An antibody Fv against a bacterial carrier domain-containing protein

Our starting design is an antibody Fv that sits across helices and loops of its target, a bacterial carrier domain-containing protein. Every structure and binding outcome here comes from computation, and none has been measured.

The target, possibly a single domain of the protein: MSQTSTQPIDVTTLRDWLTGRIAEFTERPPAEIAADKPLGEYGVDSVSALTVCAEIEDHFDITVEPTLLWDHPTIDAIAEALVDEVNAR

The starting design: VH: QVQLVQSGAEVKKPGASVKVSCKASGYTFTSGIINWVRQAPGQGLEWMGWIVVYDGLTNYAQKVQGRVTMTADTSTSTAYMDLRSLRSDDTAVYYCARRSLDKDIRGMDVWGQGTTVTVSS VL: DIVMTQTPLSLSVTPGQPASISCKSSQSLLDSKGNNELYWYLQKPGQPPQLLIYKASNRFSGVPDRFSGSGSGTDFTLKISRVEAEDVGIYYCMQRNHLPRTFGQGTKVEIK

Folding the sequences together gives this model.
């Protein structure tokens, strides 16, 4: 339970968050989700990808391209693409 | 009724720290994002950052990065903004404001009353 | 950071007359979903800001229909069709398309 401790968002935090969301979405244990494997290998299709994008937008209060998961098909690539968007530049 | 109630006015010396509280009521605090916005005397509004309440993730404006910590206590429905190494140009009214729970709006729809922080040199 | 430029910085308006405030951003506020992420706030004397307009043209709940927002991309306008005494205050545009969020300088509206 997160109560009083915070930290700014970095690539590691994004990877962990994304791993958790993909694991939940695909109904797999987080340990089965590799950050360097294409999400299509876990059954994430284009409709599912839009749902993941909506969760990112709501959680981080940003707008992302609807092609995000197509353009960045691994958790590592998504985290790298998002880190600048979720932090003040 | 939805409210954000902030802690009282503070007077500080340069180099000190200040921690402003923002107590939420009337909505599900853990569903939200709390923004912090300040306003120097006679000046406009400046966004300082936000916190995602339920997991503590934060985004800070670059101007205050390294000096600010935003936290939330879900057991008391209270957000905090801690600003360190105060300078005279940190003198301002500090507001908390929630992001609207309506995903079609996402603006800052409820604001606290403001907390005046004076940094006298 | 996105610079938001408001003009004029001050307006003195006869009651019942219209008012118009311009807000220009240094980059487009149109997001990938076709929304203009431009917001208008009013700060009445001695009060915190209150939300008036979201996504360029939508009135927030309880905002009178004499307030209207328009514009797209980088150029936005807030209009008050007939200014009333309760409309006195400082109007701010704010963008939510980029981090950090940034405000315009404010436009003070007074009754003369």
């Amino acid at each position: 339970m997160s109560q009083t401790s915070t930290q700014p968002i970095d690539v590691t935090t994004l990877r962990d968050w994304l791993t958790g969301r993909i694991a939940e979405f695909t109904e797999r244990p987080p340990a089965e989700i590799a950050a360097d494997k294409p999400l299509g290998e876990y059954g994430v299709d284009s409709v599912s990808a839009l749902t993941v994008c909506a969760e990112i937008e709501d959680h981080f209060d940003i707008t992302v391209e609807p092609t995000l998961l197509w353009d960045h098909p691994t958790i590592d690539a998504i985290a790298e693409a998002l880190v600048d968007e979720v932090n003040a530049r | 009724q939805v409210q954000l109630v902030q802690s009282g006015a503070e007077v500080k010396k340069p180099g000190a720290s200040v921690k402003v509280s923002c107590k939420a009521s009337g909505y599900t605090f853990t569903s939200g994002i709390i923004n912090w916005v300040r306003q120097a005397p006679g000046q406009g509004l400046e966004w300082m950052g936000w916190i995602v309440v339920y997991d503590g993730l934060t985004n800070y404006a670059q101007k205050v990065q390294g000096r600010v910590t935003m936290t939330a206590d879900t057991s008391t429905s209270t957000a905090y903004m801690d600003l360190r190494s105060l300078r005279s140009d940190d003198t301002a009214v500090y507001y908390c404001a929630r992001r609207s729970l309506d995903k079609d709006i996402r603006g800052m729809d409820v604001w606290g009353q403001g907390t005046t922080v004076t940094v006298s040199s | 950071d996105i610079v938001m430029t408001q003009t004029p910085l001050s307006l003195s308006v006869t009651p019942g007359q219209p008012a118009s405030i311009s807000c220009k951003s240094s980059q487009s506020l149109l997001d990938s979903k076709g929304n203009n992420e431009l917001y208008w706030y009013l700060q009445k004397p001695g009060q915190p800001p209150q939300l008036l307009i979201y996504k360029a043209s939508n009135r927030f709940s309880g905002v009178p229909d004499r307030f209207s927002g328009s514009g797209s991309g980088t150029d936005f306008t807030l209009k008050i069709s007939r200014v009333e005494a309760e409309d006195v205050g400082i109007y701010y545009c704010m963008q939510r398309n980029h981090l950090p969020r940034t405000f315009g300088q404010g436009t003070k509206v007074e009754i003369k």

Binder residues are marked VH or VL, and numbering runs sequentially along each chain, without an antibody numbering scheme. Basic side chains from CDR-H3, CDR-L1 and CDR-L3 meet an acidic patch made of target E57, D58 and D61. CDR-H2 covers target I9, H59 and F60, while CDR-L3 also reaches target V86 and A88. Each variant is built on the baseline, the best design so far, and compared with it.

Q: VH D55 in CDR-H2 hydrogen-bonds to target H59. VL R101 in CDR-L3 holds target D61 by a salt bridge and a hydrogen bond to its backbone. Does VH D55→T + VL R101→K improve complementarity at the interface?

A: No, predicted binding worsens, and the variant has no reliable pose to inspect. Threonine drops a charge, and lysine lacks arginine's broad hydrogen-bonding head, so either edit could be responsible.

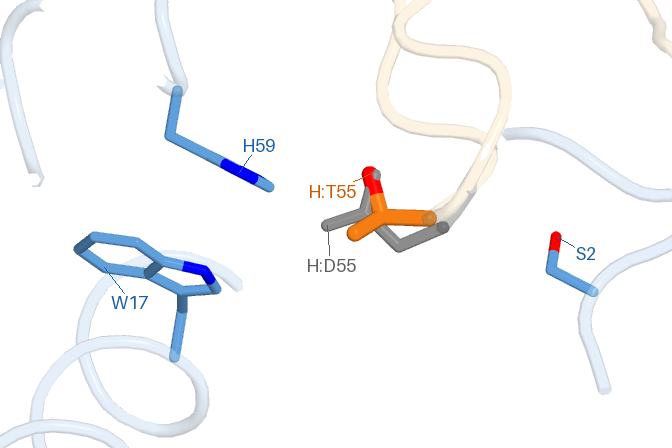
VH D55→T laid onto the baseline pose, with the old side chain gray, the new one orange, and target S2, W17 and H59 blue. In every panel, a dashed line is a polar contact in that particular model; the description keeps to bonds found in a majority of the models.

Q: VH L57 in CDR-H2 rests against target I9, T13 and F60. True or false: VH L57→M would cost the binder some binding.

A: True, binding is predicted to fall. Methionine is also hydrophobic, though more flexible, and without a dependable pose it is unclear why it fares worse in this background.

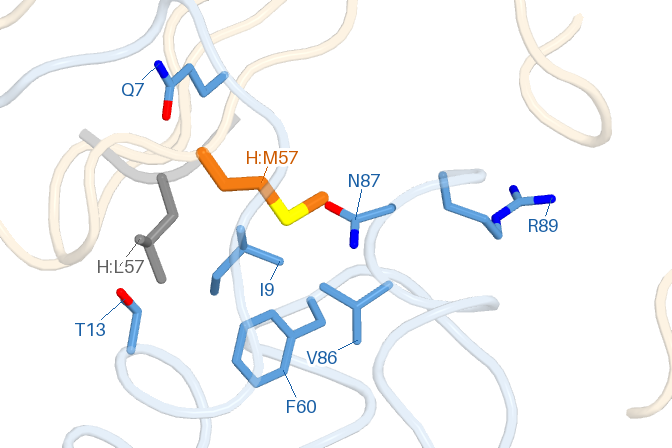
VH L57→M with target Q7, I9, T13, F60, V86, N87 and R89.

Q: VH R106 in CDR-H3 forms a salt bridge with target D58. VL R96 in CDR-L3 forms one with target D61 and also bonds to its backbone. How does VH R106→K + VL R96→T look for binding?

A: Poor; modelled binding deteriorates, and the new contacts are uncertain. Shortening one basic side chain and removing another plausibly loosens the hold on the acidic patch, though we cannot separate the effects.

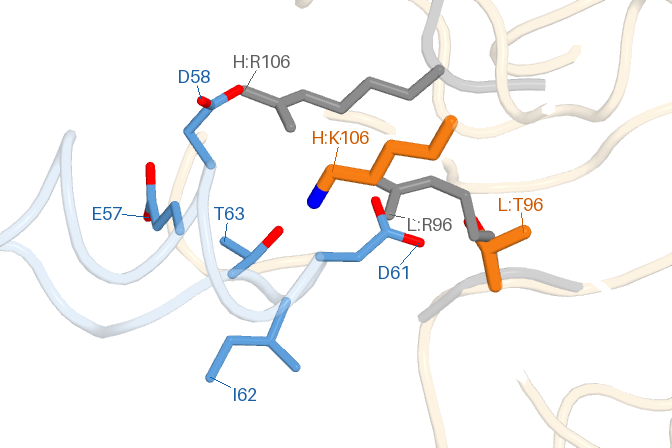
VH R106→K + VL R96→T laid onto the baseline pose, with target E57, D58, D61, I62 and T63.

Q: VH K103 and VH R106, both in CDR-H3, pair their charges with target D58. Does VH K103→P + VH R106→M make a better match to the target?

A: No, computed binding weakens, and no convincing pose emerges. Neither replacement can form a salt bridge, and proline may also bend the loop differently.

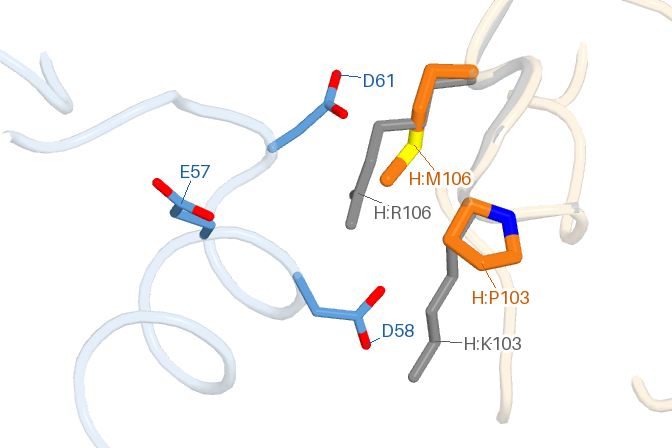
VH K103→P + VH R106→M laid onto the baseline pose, with target E57, D58 and D61.

Q: Return to VH L57, lying against target I9, T13 and F60. True or false: VH L57→A would give up some binding.

A: True, the prediction is a loss. The binder's placement is uncertain, but alanine's lone methyl group is probably too small to cover this largely hydrophobic surface.

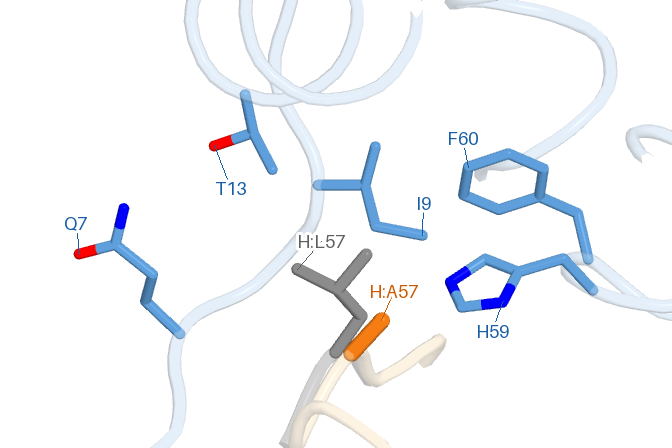
VH L57→A laid onto the baseline pose, with target Q7, I9, T13, H59 and F60.

Q: VL R96 engages both the carboxylate and the backbone of target D61. How does VL R96→I look on its own?

A: Unfavorable; predicted binding declines. We have no trustworthy pose, but this time the edit is isolated. Isoleucine offers neither charge nor a side-chain hydrogen bond, which suggests that the polar link to target D61 matters.

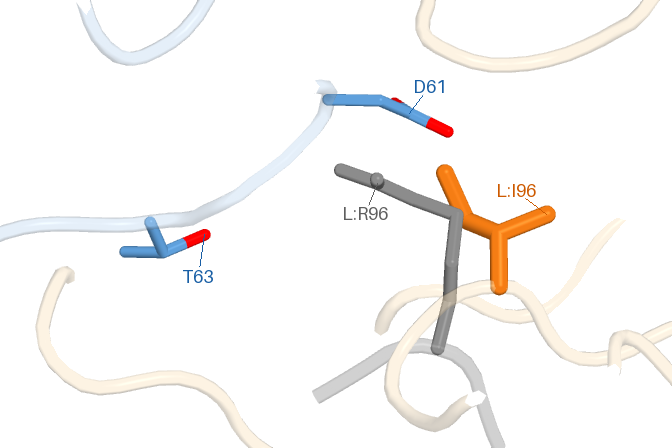
VL R96→I with target D61 and T63.

Q: In CDR-H2, VH D55 bonds to target H59, while VH N59 bonds to the backbone of target V86 and touches target N87. Does VH D55→G + VH N59→I improve the fit?

A: No, binding is expected to worsen, and the pose is unresolved. Both edits remove hydrogen-bonding groups, and glycine may loosen the loop, so neither takes the blame alone.

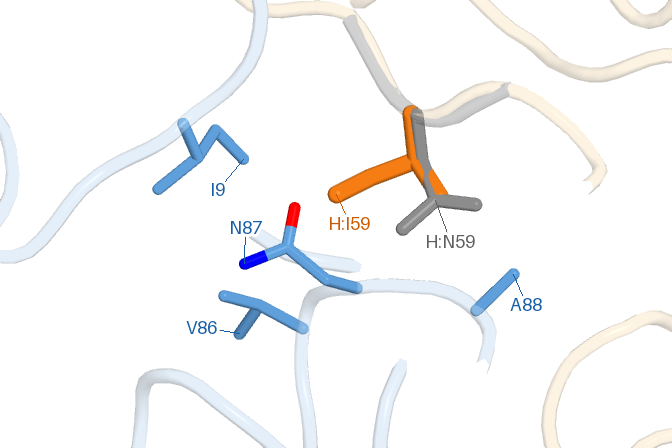
VH N59→I laid onto the baseline pose, with target I9, V86, N87 and A88.

Q: VL R101 has its salt bridge and backbone hydrogen bond with target D61. True or false: VL R101→Q would weaken binding.

A: True, modelled binding drops, leaving no contacts we can rely on. Glutamine can donate hydrogen bonds but is shorter and neutral. Since the earlier pair containing lysine also lost ground, arginine's shape may count along with its charge.

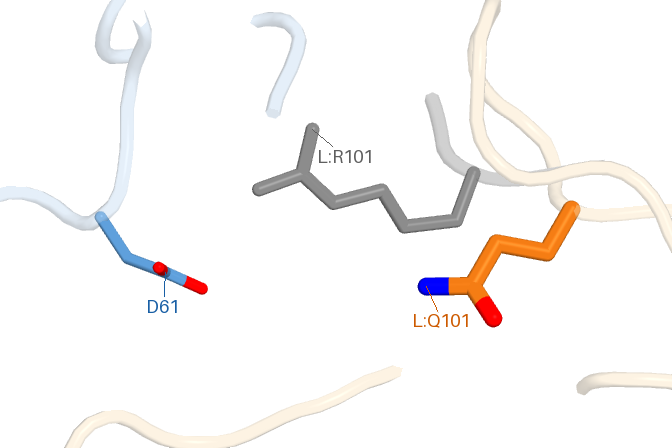
VL R101→Q with target D61.

Q: VH R106 pairs with target D58, and VL L99 in CDR-L3 leans on target V86. What are the prospects for VH R106→F + VL L99→R?

A: Poor; computed binding deteriorates, with no settled pose. One edit takes a charge away from an acid and the other puts a charge beside a hydrophobic residue, so either could hurt. The starting design remains the baseline.

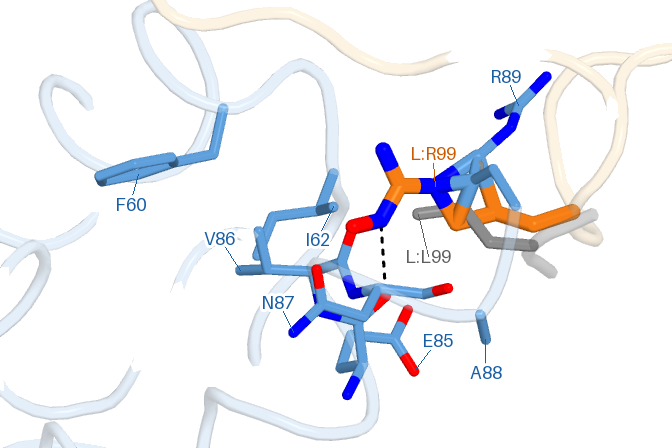
VL L99→R with target F60, I62, E85, V86, N87, A88 and R89.

Q: VL E37 in CDR-L1 only grazes target T63. Does VL E37→N improve complementarity?

A: No, predicted binding is about the same, and the edit is not kept. Asparagine brushes target T63 just as lightly. Elsewhere, VL L99 gains contact with target A88, while VL S32 loses its bond to the backbone of target V64 and its contact with target E65. The position seems peripheral, and these changes may offset each other.

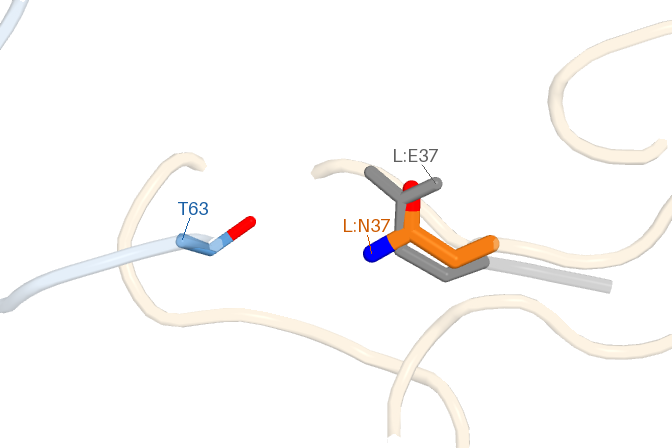
VL E37→N with target T63.

Q: VH N59 bonds to the backbone of target V86 and lies against target N87. True or false: the much bulkier VH N59→W would cost some binding.

A: False; modelled binding is roughly retained, though the baseline stays as it is. The pose shifts, tryptophan settles against target I9, and VH Q65 meets target T6. Meanwhile VL L99 and VL P100 let go of target V86 and A88. The new packing may make up for the lost contacts.

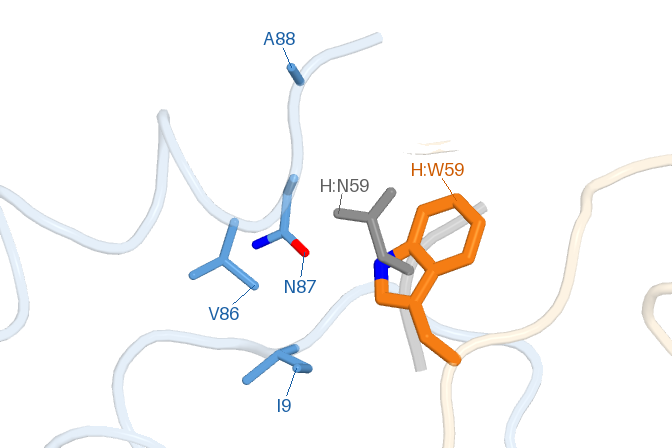
VH N59→W with target I9, V86, N87 and A88.

Q: Take the same asparagine, again beside target V86 and N87. How does VH N59→G look for binding?

A: Poor; binding is predicted to weaken, and the pose becomes doubtful. Glycine supplies neither asparagine's hydrogen bond nor tryptophan's packing surface, and its flexibility may unsettle CDR-H2.

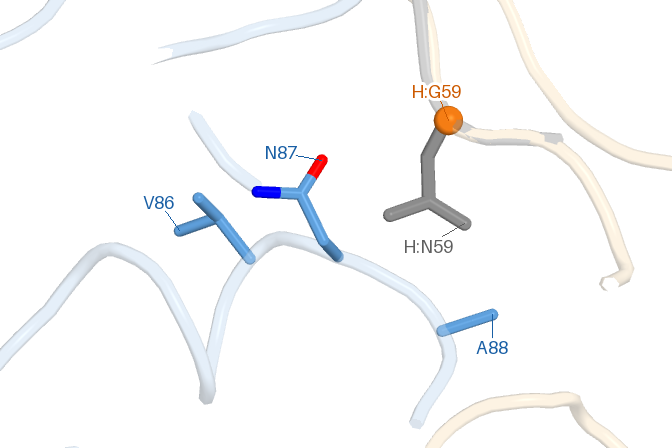
VH N59→G laid onto the baseline pose, with target V86, N87 and A88.

Q: VH I33 in CDR-H1 sits against target D61. Does VH I33→L improve the fit at the interface?

A: Yes, predicted binding improves, and this variant becomes the baseline. Leucine still touches target D61, but the pose shifts. VH N59 stops packing against target N87, as does VH K103 against target D58, and VL S32 loses its bond to the backbone of target V64. These losses do not explain the gain; perhaps moving the side chain's branch point lets the Fv seat more comfortably.

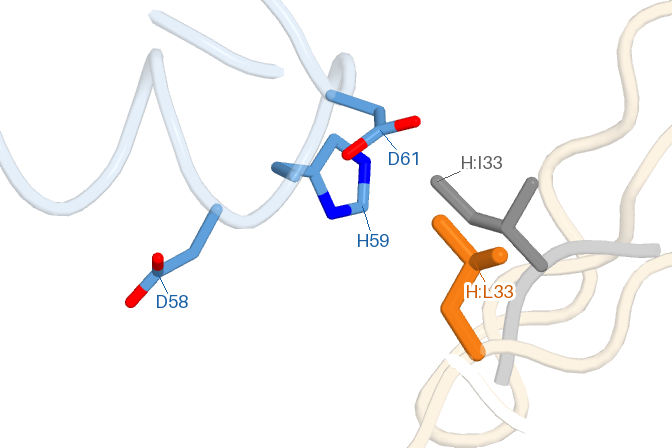
VH I33→L with target D58, H59 and D61.

Q: In the new baseline, VL R96 keeps its salt bridge with target D61. True or false: VL R96→E would sacrifice some binding.

A: True, and the computed loss is large. No credible pose remains, but a carboxylate here would probably repel target D61. That agrees with the threonine and isoleucine variants, which also lack this positive charge.

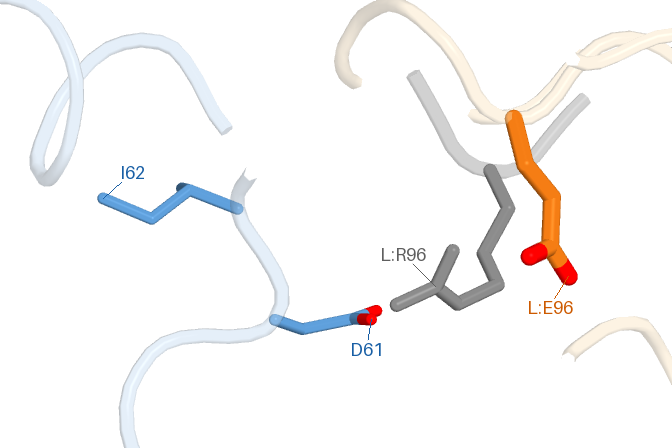
VL R96→E with target D61 and I62.

Q: VH L57 now contacts target I9, H59 and F60, and VL L99 rests on target V86. How does VH L57→M + VL L99→Y look for binding?

A: Promising: modelled binding improves, and both edits join VH L33 in the baseline. Methionine keeps leucine's partners, tyrosine hydrogen-bonds to the backbone of target F60 and D61, and VH K103 picks up a salt bridge with target D58. Tyrosine's hydroxyl is a tempting explanation, since methionine alone fared worse earlier. But that comparison lacked VH L33, and tyrosine is untested alone, so the credit stays with the pair.

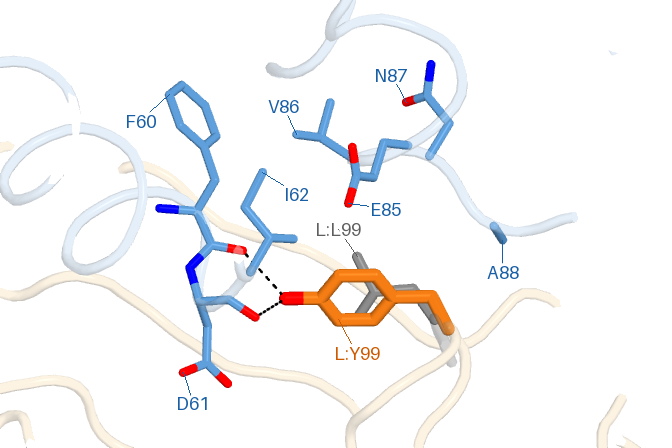
VL L99→Y with target F60, D61, I62, E85, V86, N87 and A88.

Q: VH W50 in CDR-H2 lies across target F60 and D61. Does VH W50→E improve complementarity with the target?

A: No, predicted binding worsens sharply, so tryptophan stays. There is no firm pose to read, but glutamate likely does double harm, removing a broad ring from target F60 and bringing negative charge close to target D61.

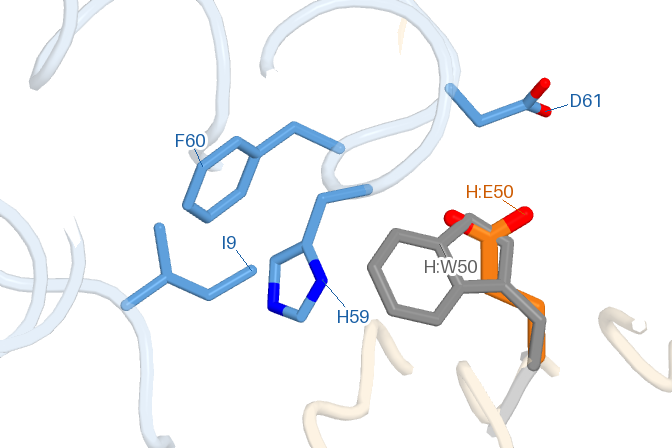
VH W50→E laid onto the baseline pose, with target I9, H59, F60 and D61.

Q: VH L101 in CDR-H3 makes no lasting contact with the target. True or false: VH L101→P would cost the binder some binding.

A: False; it is predicted to gain binding, and the edit is kept. Proline has no consistent contact either, and the salt bridge between VH K103 and target D58 disappears, so contacts do not account for the result. Proline may restrict the loop to a useful shape.

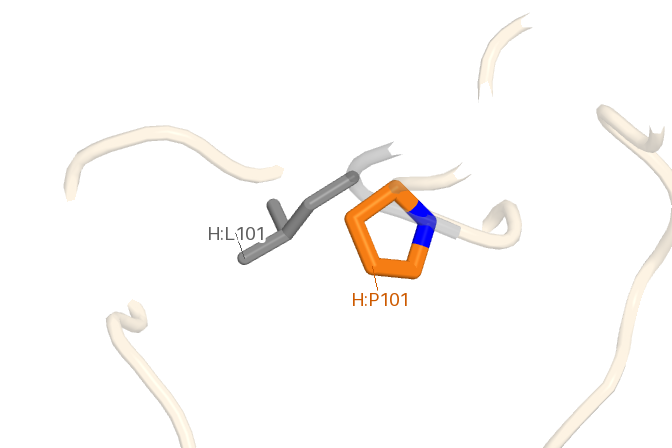
VH L101→P, with no target residue close enough to be drawn.

The best design overall therefore carries VH I33→L + VH L57→M + VH L101→P + VL L99→Y. Its predicted binding is far better than that of the starting design, and its interface is modelled with moderate confidence.

The final design: VH: QVQLVQSGAEVKKPGASVKVSCKASGYTFTSGLINWVRQAPGQGLEWMGWIVVYDGMTNYAQKVQGRVTMTADTSTSTAYMDLRSLRSDDTAVYYCARRSPDKDIRGMDVWGQGTTVTVSS VL: DIVMTQTPLSLSVTPGQPASISCKSSQSLLDSKGNNELYWYLQKPGQPPQLLIYKASNRFSGVPDRFSGSGSGTDFTLKISRVEAEDVGIYYCMQRNHYPRTFGQGTKVEIK

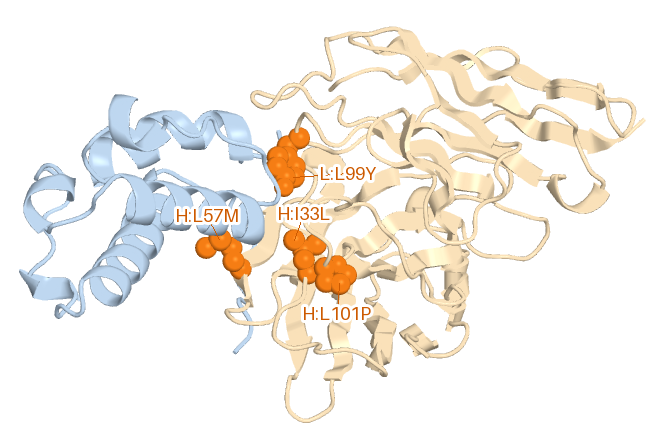
The whole final complex, with the target pale blue, the binder pale orange, and side chains that differ from the start as orange spheres.

So what does this target want from a binder? The predictions favor arginines around its acidic patch: VH R99 and VH R106 at target D58, and VH R99, VL R96 and VL R101 at target D61. Single edits support the VL arginines most directly. VH R106 is changed only in pairs, and the roles of VH R99 and of VL K33, which pairs with target E57, rest on modelled contacts alone.

Beside those charges, the predictions favor substantial hydrophobic side chains: tryptophan at VH 50 over target F60, leucine at VH 33 against target D61, and a long nonpolar residue at VH 57. Methionine there finally touches target T13, W17, H59 and F60, but is favored only in the company of VH L33 and VL Y99. That tyrosine bonds to the target backbone while covering target V86 and A88. VH D55 and VH N59 supply hydrogen bonds, with tryptophan tolerated at the latter, and proline at VH 101 appears to help indirectly.

The predictions argue most strongly against acidic residues at VH 50 or VL 96, next to target D61. They also discourage neutralizing the CDR-L3 arginines, or trimming VH 57 to alanine or VH 59 to glycine.